# Exploring a nanobody's interface with reactive intermediate/imine deaminase

The target is reactive intermediate/imine deaminase, and the binder is a 115-residue nanobody.

Target sequence: MSRQVIHTENAPAAIGTYSQAILVDNTLYLSGQIGLDPYSMELVEGIEAQIRRVFDNLKAVCEAAGGSLADIAKLNIFLTDLSNFQLVNQIMGEYFAQPYPARAALGVASLPKGALVEMDGIVIINQ

Starting nanobody: QVQLVESGGGLVQAGGSLRLSCAASGFTSSLPMVYWYRQAPGKEREWVAAISSSGDRTEYADSVKGRFTISRDNAKNTVYLQMNSLKPEDTAVYYCYVYSGGNYWGQGTQVTVSA

A model of the two together, with the target as the first chain:
């Protein structure tokens, strides 16, 4: 059983007591991503831009592990306003093709740095 | 031991220039992406600039764009921040930061810009 820290400079650096992701054998455990720009480490403005930035960040981490967004088995979506779930669905159509990942969407009181959306997930990397 | 050491800070009059260095030691590979942050008294630490591991991409905070230039010398494992046209608002402790299997911050170098 292998255990590997995954890191890429194409996603926001893991400032703090966490890793961007941990790969255990062929299972990749993604840290939650908010809409931070990897260079500025600042939130992009607006819910649509943040959703896209989150997917771009998750994509970069998946690719660093040898996978892609298509390898996500489970995606958890956290929103400070669940009315934005329809927009998440719309944008997911641009980033994912069928079959879609398993998914949960929850409303939360707040997210780090005042983010409007956060996502994490579990990825199965093919050999 | 992995270490980052900033240098080059000091007192300068508005309109002046300083060049900061971030020297790295103890890394087993080349220095990865490097960020410069700064923290003014009573304020939160804020991002200033970043340079990719290859050096082919640089980014700047809007407040310093056009005045500051980040560069790297991979042979020396050192990153530089050339600060021109300095303003009193640039007064802060400047830190370099890298992620390399963990978080590494330098101890900082003070920059003071007098009117």
């Amino acid at each position: 059983m292998s255990r590997q820290v995954i890191h890429t400079e194409n996603a926001p650096a893991a400032i703090g007591t966490y890793s961007q992701a941990i790969l255990v054998d062929n299972t990749l455990y993604l840290s939650g991503q908010i809409g931070l720009d990897p260079y500025s480490m600042e939130l992009v403005e607006g819910i649509e831009a943040q959703i896209r930035r989150v997917f771009d960040n998750l994509k970069a981490v998946c690719e660093a592990a040898g996978g892609s967004l298509a390898d996500i088995a489970k995606l958890n979506i956290f929103l400070t306003d669940l009315s934005n779930f329809q927009l998440v669905n719309q944008i997911m159509g641009e980033y994912f093709a069928q079959p879609y990942p398993a998914r949960a969407a929850l409303g939360v009181a707040s997210l780090p740095k005042g983010a409007l959306v956060e996502m994490d997930g579990i990825v199965i990397i093919n050999q | 031991q992995v270490q980052l050491v900033e240098s080059g800070g000091g007192l300068v009059q508005a309109g002046g220039s300083l060049r900061l260095s971030c020297a790295a030691s103890g890394f087993t590979s080349s220095l990865p992406m490097v960020y410069w942050y700064r923290q003014a008294p009573g304020k939160e630490r804020e991002w200033v600039a970043a340079i990719s591991s290859s050096g082919d991409r640089t980014e700047y905070a809007d407040s310093v764009k056009g005045r500051f230039t980040i560069s790297r010398d991979n042979a020396k494992n050192t990153v530089y921040l050339q600060m021109n046209s300095l303003k009193p608002e640039d007064t802060a402790v400047y830190y370099c930061y890298v992620y390399s299997g963990g978080n590494y911050w330098g101890q900082g170098t003070q920059v003071t810009v007098s009117a």

The site lies in target loops and comprises His7, Glu9, Ala13 to Ile15, and Pro38 to Glu42. Numbering runs sequentially along each chain, with no antibody scheme. All structures and outcomes here come from computation, not from laboratory measurement.

Each variant makes substitutions in the best design so far, initially the starting nanobody.

## p.Pro32Asp + p.Met33Leu + p.Tyr35Trp

In the binder's CDR1, Pro32 has no steady contact, Met33 rests against target Glu9 and Tyr39, and Tyr35 touches target Ala13 and Tyr39 while hydrogen-bonding to Pro38's backbone. How do these substitutions affect recognition?

Prediction: Recognition improves greatly, and all three are carried forward.

Asp32 hydrogen-bonds to target His7 and touches Glu9, despite Glu9's like charge. Leu33 keeps methionine's partners and adds a backbone hydrogen bond to Glu9, while Trp35 bonds to Tyr39's backbone. Binder Tyr99 gains contact with target Ala13, and binder Asn103 loses a hydrogen bond to target Gly16. No single substitution can take the credit here.

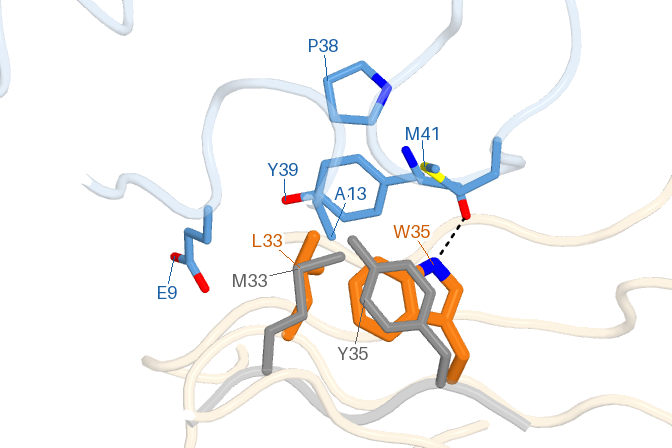
Binder p.Tyr35Trp + p.Met33Leu, old side chains gray and new ones orange, with target Glu9, Ala13, Pro38, Tyr39 and Met41 in blue. Only one of the repeated predictions is pictured each time, with dashes for its possible hydrogen bonds; the text follows the consensus of the predictions, so the two can differ.

## p.Tyr99Phe

Tyr99, in the binder's CDR3, lies against target His7 and Ala13. What is the impact of removing its hydroxyl?

Prediction: Binding strength increases, and Phe99 is kept.

The ring now touches target Ala14 and Ile15 as well. This largely nonpolar patch probably suits a ring with no polar tip.

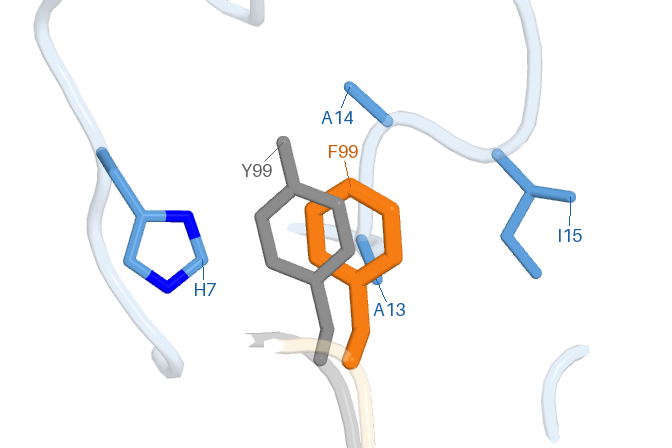
Binder p.Tyr99Phe with target His7, Ala13, Ala14 and Ile15.

## p.Ile51Phe

Ile51, in the binder's CDR2, only grazes target Tyr39. Does phenylalanine enhance affinity over the best design so far?

Prediction: No, affinity is greatly diminished, so Ile51 stays.

The variant cannot be placed reliably on the target, and contacts do not explain the loss. A bulkier residue might disturb CDR2's own structure.

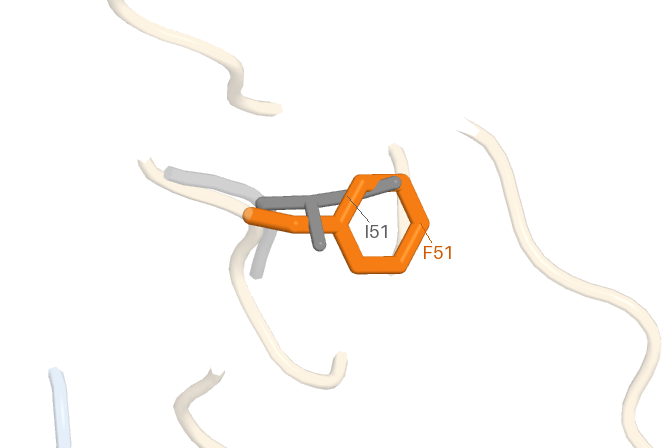
Binder p.Ile51Phe laid onto the earlier pose, with no target residue close enough to draw.

## p.Asn103Phe

Binder Asn103, in CDR3, now makes only marginal contact with target Ile15. How would binding shift with phenylalanine here?

Prediction: It would likely weaken sharply, and Asn103 is retained.

Phe103 reaches target Ala13 and Ile15, but binder Phe99 loses its hold on Ala13, Ala14 and Ile15. The two rings seem to compete for one small patch, so a new contact can cost existing ones.

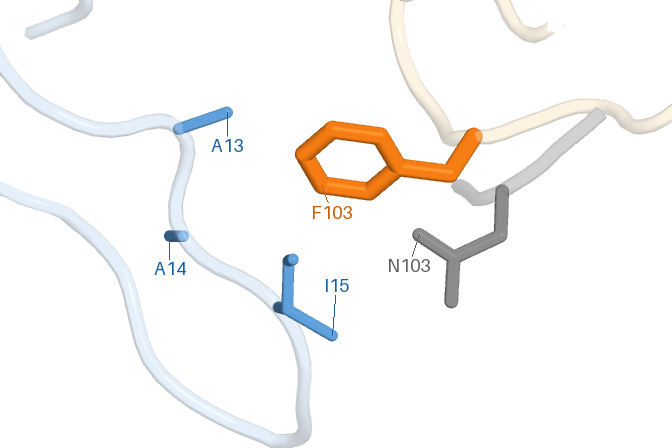
Binder p.Asn103Phe with target Ala13, Ala14 and Ile15.

## p.Arg57Phe

Binder Arg57, in CDR2, leans on target Tyr39. Does phenylalanine make a better, worse or equivalent binder?

Prediction: A much worse binder, so Arg57 remains.

No dependable binding arrangement emerges. Arginine is flexible and its positive charge can interact favorably with aromatic rings, properties that may matter beside Tyr39.

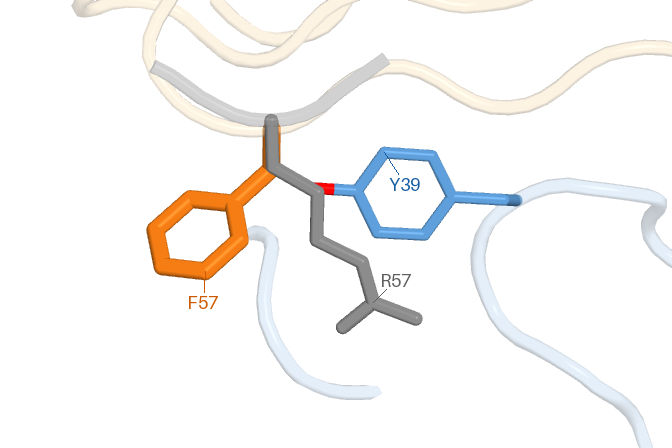
Binder p.Arg57Phe laid onto the earlier pose, beside target Tyr39.

## p.Arg57Tyr + p.Tyr97Lys + p.Phe99Val

Binder Arg57 touches target Tyr39. In CDR3, Tyr97 brushes target Ile15, and Phe99 covers target His7 and Ala13 to Ile15. What happens to recognition when all three change?

Prediction: Recognition suffers badly, and none is kept.

The modelled complex is too uncertain to read contacts from. Valine probably cannot span the patch that Phe99 covers, but either other substitution could also be responsible.

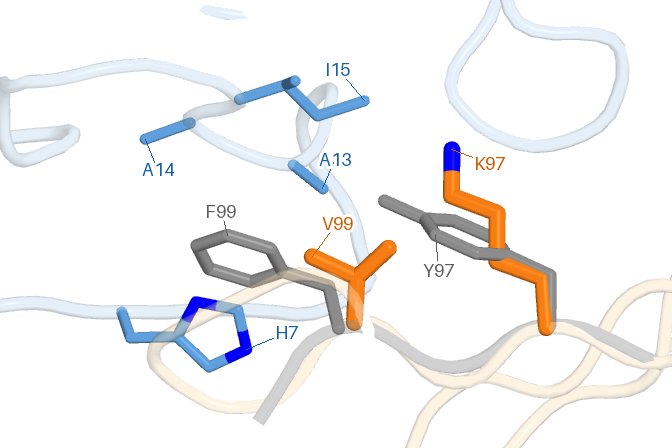
Binder p.Phe99Val + p.Tyr97Lys laid onto the earlier pose, with target His7, Ala13, Ala14 and Ile15.

## p.Ser52Thr + p.Arg57Thr + p.Glu59Leu

In the binder's CDR2, Ser52 lightly touches target Glu9 and Tyr39, while Arg57 and Glu59 both press against that tyrosine. What impact do these substitutions have on binding strength?

Prediction: Binding strength decreases steeply, and the variant is dropped.

It has no trustworthy placement. Altering three neighbors of target Tyr39 may spoil the fit around its ring, though their effects cannot be separated.

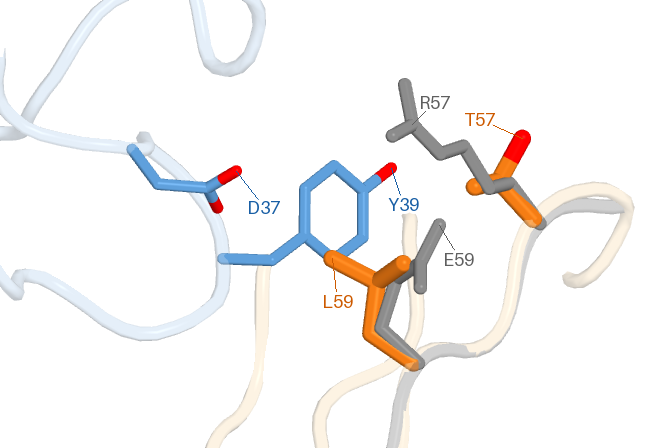
Binder p.Glu59Leu + p.Arg57Thr laid onto the earlier pose, with target Asp37 and Tyr39.

## p.Asp32Ile + p.Ala50Val + p.Ser53Lys

Binder Asp32 hydrogen-bonds to target His7. In CDR2, Ala50 touches target Tyr39, and Ser53 bonds to target Glu9 through both backbone and side chain. Does this variant show enhanced affinity?

Prediction: No, affinity is much diminished, and all three are discarded.

Lysine near target Glu9 might look like an opportunity for a salt bridge, but no reliable complex supports one. Lost hydrogen bonds or crowding at Tyr39 are plausible causes.

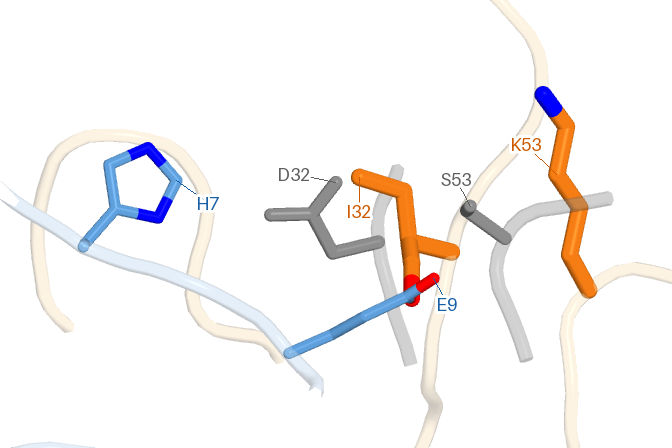
Binder p.Asp32Ile + p.Ser53Lys with target His7 and Glu9.

## p.Leu33Phe + p.Ala50Met + p.Phe99Met

Binder Leu33 contacts target Glu9 and shares target Tyr39 with binder Ala50. Binder Phe99 covers target His7 and Ala13 to Ile15. How would binding shift with these replacements?

Prediction: It would likely weaken greatly, so the best design so far stands.

The binder's position becomes uncertain. Two larger side chains may leave too little room for target Tyr39, although losing the Phe99 ring could matter too.

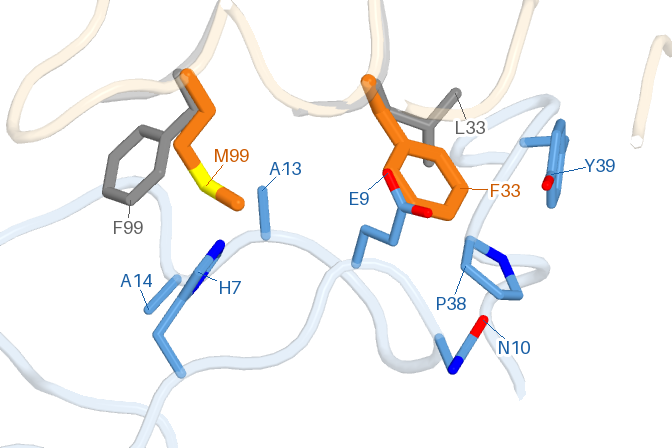
Binder p.Phe99Met + p.Leu33Phe laid onto the earlier pose, with target residues including His7, Glu9, Ala13 and Tyr39.

## p.Tyr97Ser

Binder Tyr97, in CDR3, scarcely reaches target Ile15. Is the serine variant better, worse or equivalent?

Prediction: A better binder, and Ser97 is carried forward.

Serine makes no steady target contact itself. However, binder Trp35 now touches target Ala13, and binder Asn103 settles against target Ile15. Removing a bulky, little-used ring probably lets its neighbors fit more closely.

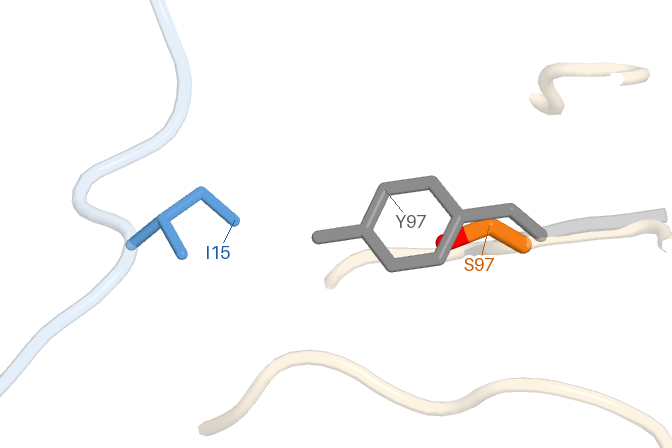
Binder p.Tyr97Ser with target Ile15.

## p.Phe99Lys

Binder Phe99 still lies across target His7, Ala13, Ala14 and Ile15. How does lysine here affect recognition?

Prediction: Recognition suffers, and Phe99 stays.

Lys99 touches target Ala13, Ile15 and Met41 but misses His7 and Ala14, and binder Trp35 loses Ala13. Lysine's hydrocarbon stem seems to replace the ring only partly, and its charge probably suits this patch poorly.

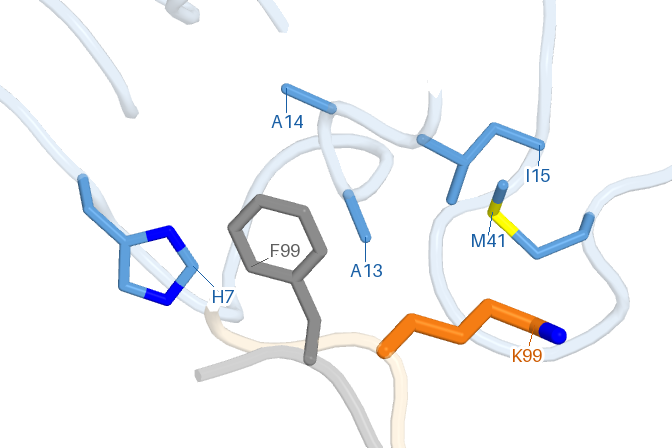
Binder p.Phe99Lys with target His7, Ala13, Ala14, Ile15 and Met41.

## p.Arg57Tyr

Binder Arg57 rests against target Tyr39. What is the impact of tyrosine here, this time on its own?

Prediction: Binding strength decreases greatly, so Arg57 is kept.

As with phenylalanine, no convincing complex forms in the model. Adding a hydroxyl does not rescue the ring, suggesting that arginine's charge or flexible shape is what counts.

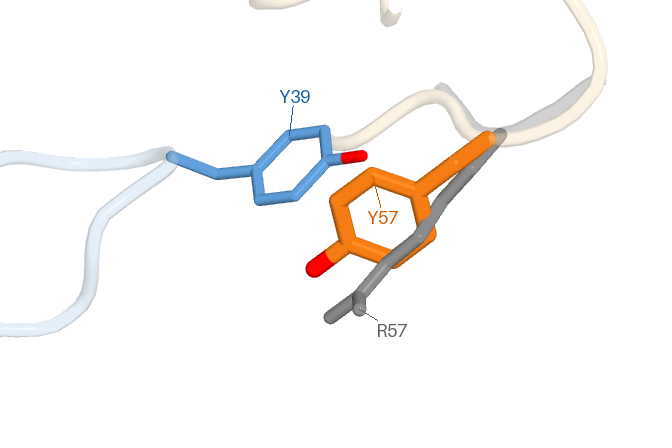
Binder p.Arg57Tyr laid onto the earlier pose, beside target Tyr39.

## p.Leu33Arg

Binder Leu33 sits against target Tyr39, and its backbone hydrogen-bonds to target Glu9. Does arginine enhance affinity?

Prediction: No, affinity is sharply diminished, and Leu33 remains.

Arg33 hydrogen-bonds to the backbones of target Thr8, Glu9, Ala11 and Pro38, and touches Glu9, Ala13 and Tyr39. These contacts alone do not explain the loss. Burying a charge away from water may cost more than the new bonds repay.

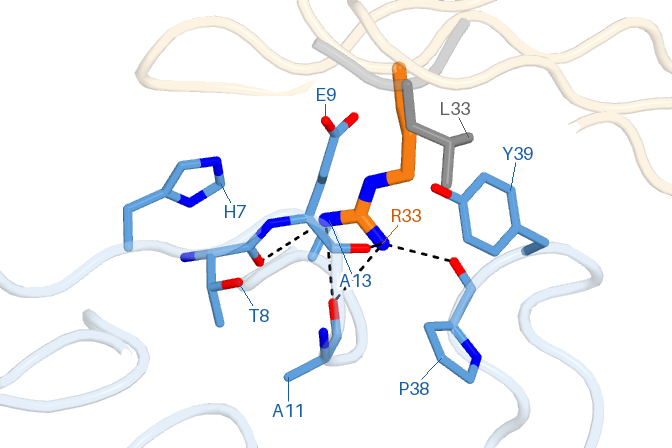
Binder p.Leu33Arg with target His7, Thr8, Glu9, Ala11, Ala13, Pro38 and Tyr39.

## p.Leu33Ser

Binder Leu33 bridges target Glu9 and Tyr39. How would binding shift with a small, polar serine in its place?

Prediction: It would likely weaken a great deal, so leucine is retained.

The variant finds no reliable placement. Serine probably leaves a gap beside target Tyr39. Together with the arginine result, this suggests a need for moderate nonpolar bulk.

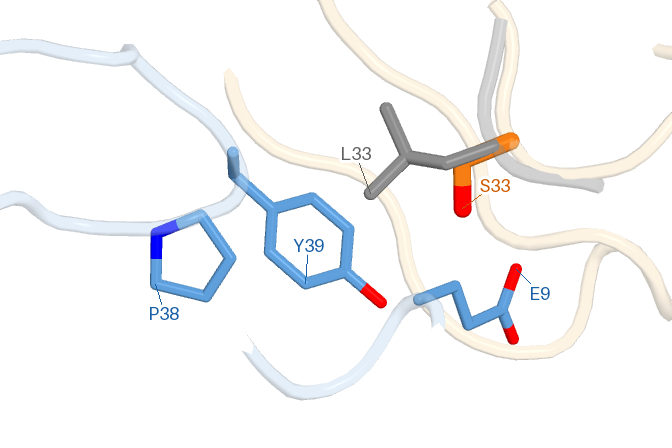
Binder p.Leu33Ser laid onto the earlier pose, with target Glu9, Pro38 and Tyr39.

## p.Trp35Tyr

Binder Trp35 touches target Ala13 and Met41 and hydrogen-bonds to the backbones of Pro38 and Tyr39. Does restoring the original tyrosine make a better, worse or equivalent binder?

Prediction: A much worse binder, so Trp35 stays.

Tyr35 keeps the Pro38 bond and touches target Tyr39 and Met41, but loses the Tyr39 bond and the Ala13 contact. Binder Phe99 also loses target Ala14. This isolates tryptophan's value in the present design: its larger ring probably bridges the two target loops better.

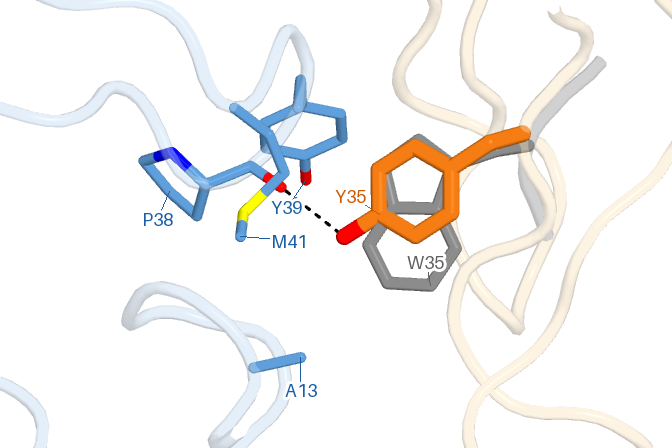
Binder p.Trp35Tyr with target Ala13, Pro38, Tyr39 and Met41.

## p.Asp32Ser + p.Leu33Ala + p.Trp35Tyr

In the binder's CDR1, Asp32 contacts target His7 and Glu9, Leu33 contacts target Glu9 and Tyr39, and Trp35 reaches target Ala13, Pro38, Tyr39 and Met41. What does shrinking all three do to recognition?

Prediction: Recognition suffers severely, and none is carried forward.

No dependable structure of the complex results. The loss agrees with the single substitutions at positions 33 and 35, while the effect of Ser32 remains unknown.

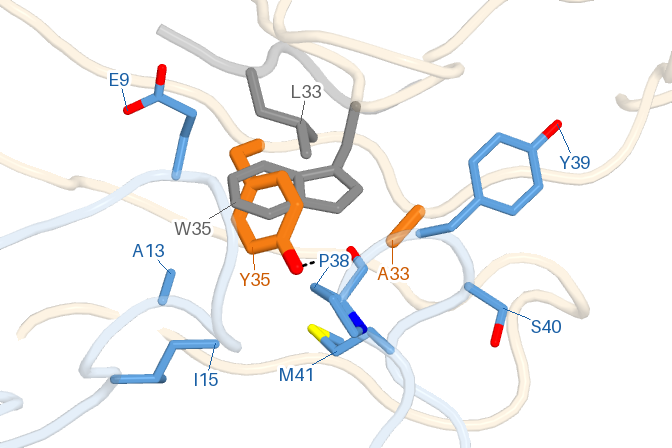
Binder p.Trp35Tyr + p.Leu33Ala with target residues including Glu9, Ala13, Pro38, Tyr39 and Met41.

## What this target wants from a binder

The best design overall carries p.Pro32Asp + p.Met33Leu + p.Tyr35Trp + p.Tyr97Ser + p.Tyr99Phe and is predicted to bind far better than the starting nanobody, with a confidently modelled interface.

Final nanobody: QVQLVESGGGLVQAGGSLRLSCAASGFTSSLDLVWWYRQAPGKEREWVAAISSSGDRTEYADSVKGRFTISRDNAKNTVYLQMNSLKPEDTAVYYCSVFSGGNYWGQGTQVTVSA

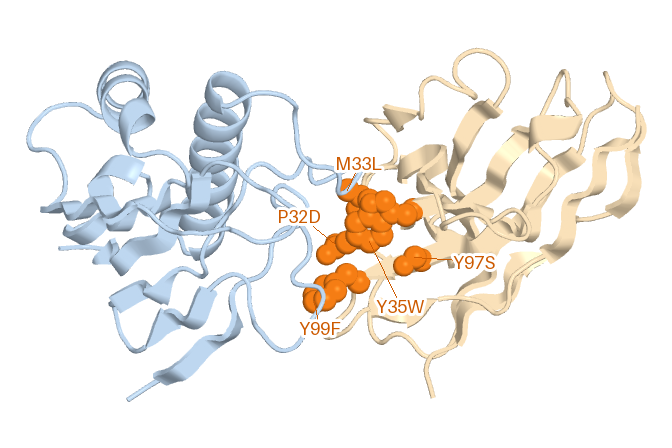
The whole final complex, with the target pale blue, the binder pale orange and side chains that differ from the start as orange spheres.

The predictions favor a close fit around target Tyr39, supplied by binder Leu33, framework Trp47, Ala50, Ser52, Arg57 and Glu59. Position 33 does best with a medium-sized nonpolar side chain, and position 57 with arginine. Tryptophan at binder position 35 links the Tyr39 loop's backbone to target Ala13.

Over target His7 and Ala13 to Ile15, the predictions favor one nonpolar ring at binder position 99, with a small residue at 97 and asparagine at 103. Binder Asp32 and Ser53 supply hydrogen bonds to target His7 and Glu9 respectively, though neither is tested alone.

In the binder, the predictions argue against aromatic replacements at 51, 57 and 103, arginine or serine at 33, tyrosine at 35 and lysine at 99. They favor side chains that fit alongside their neighbors over those that merely add contacts.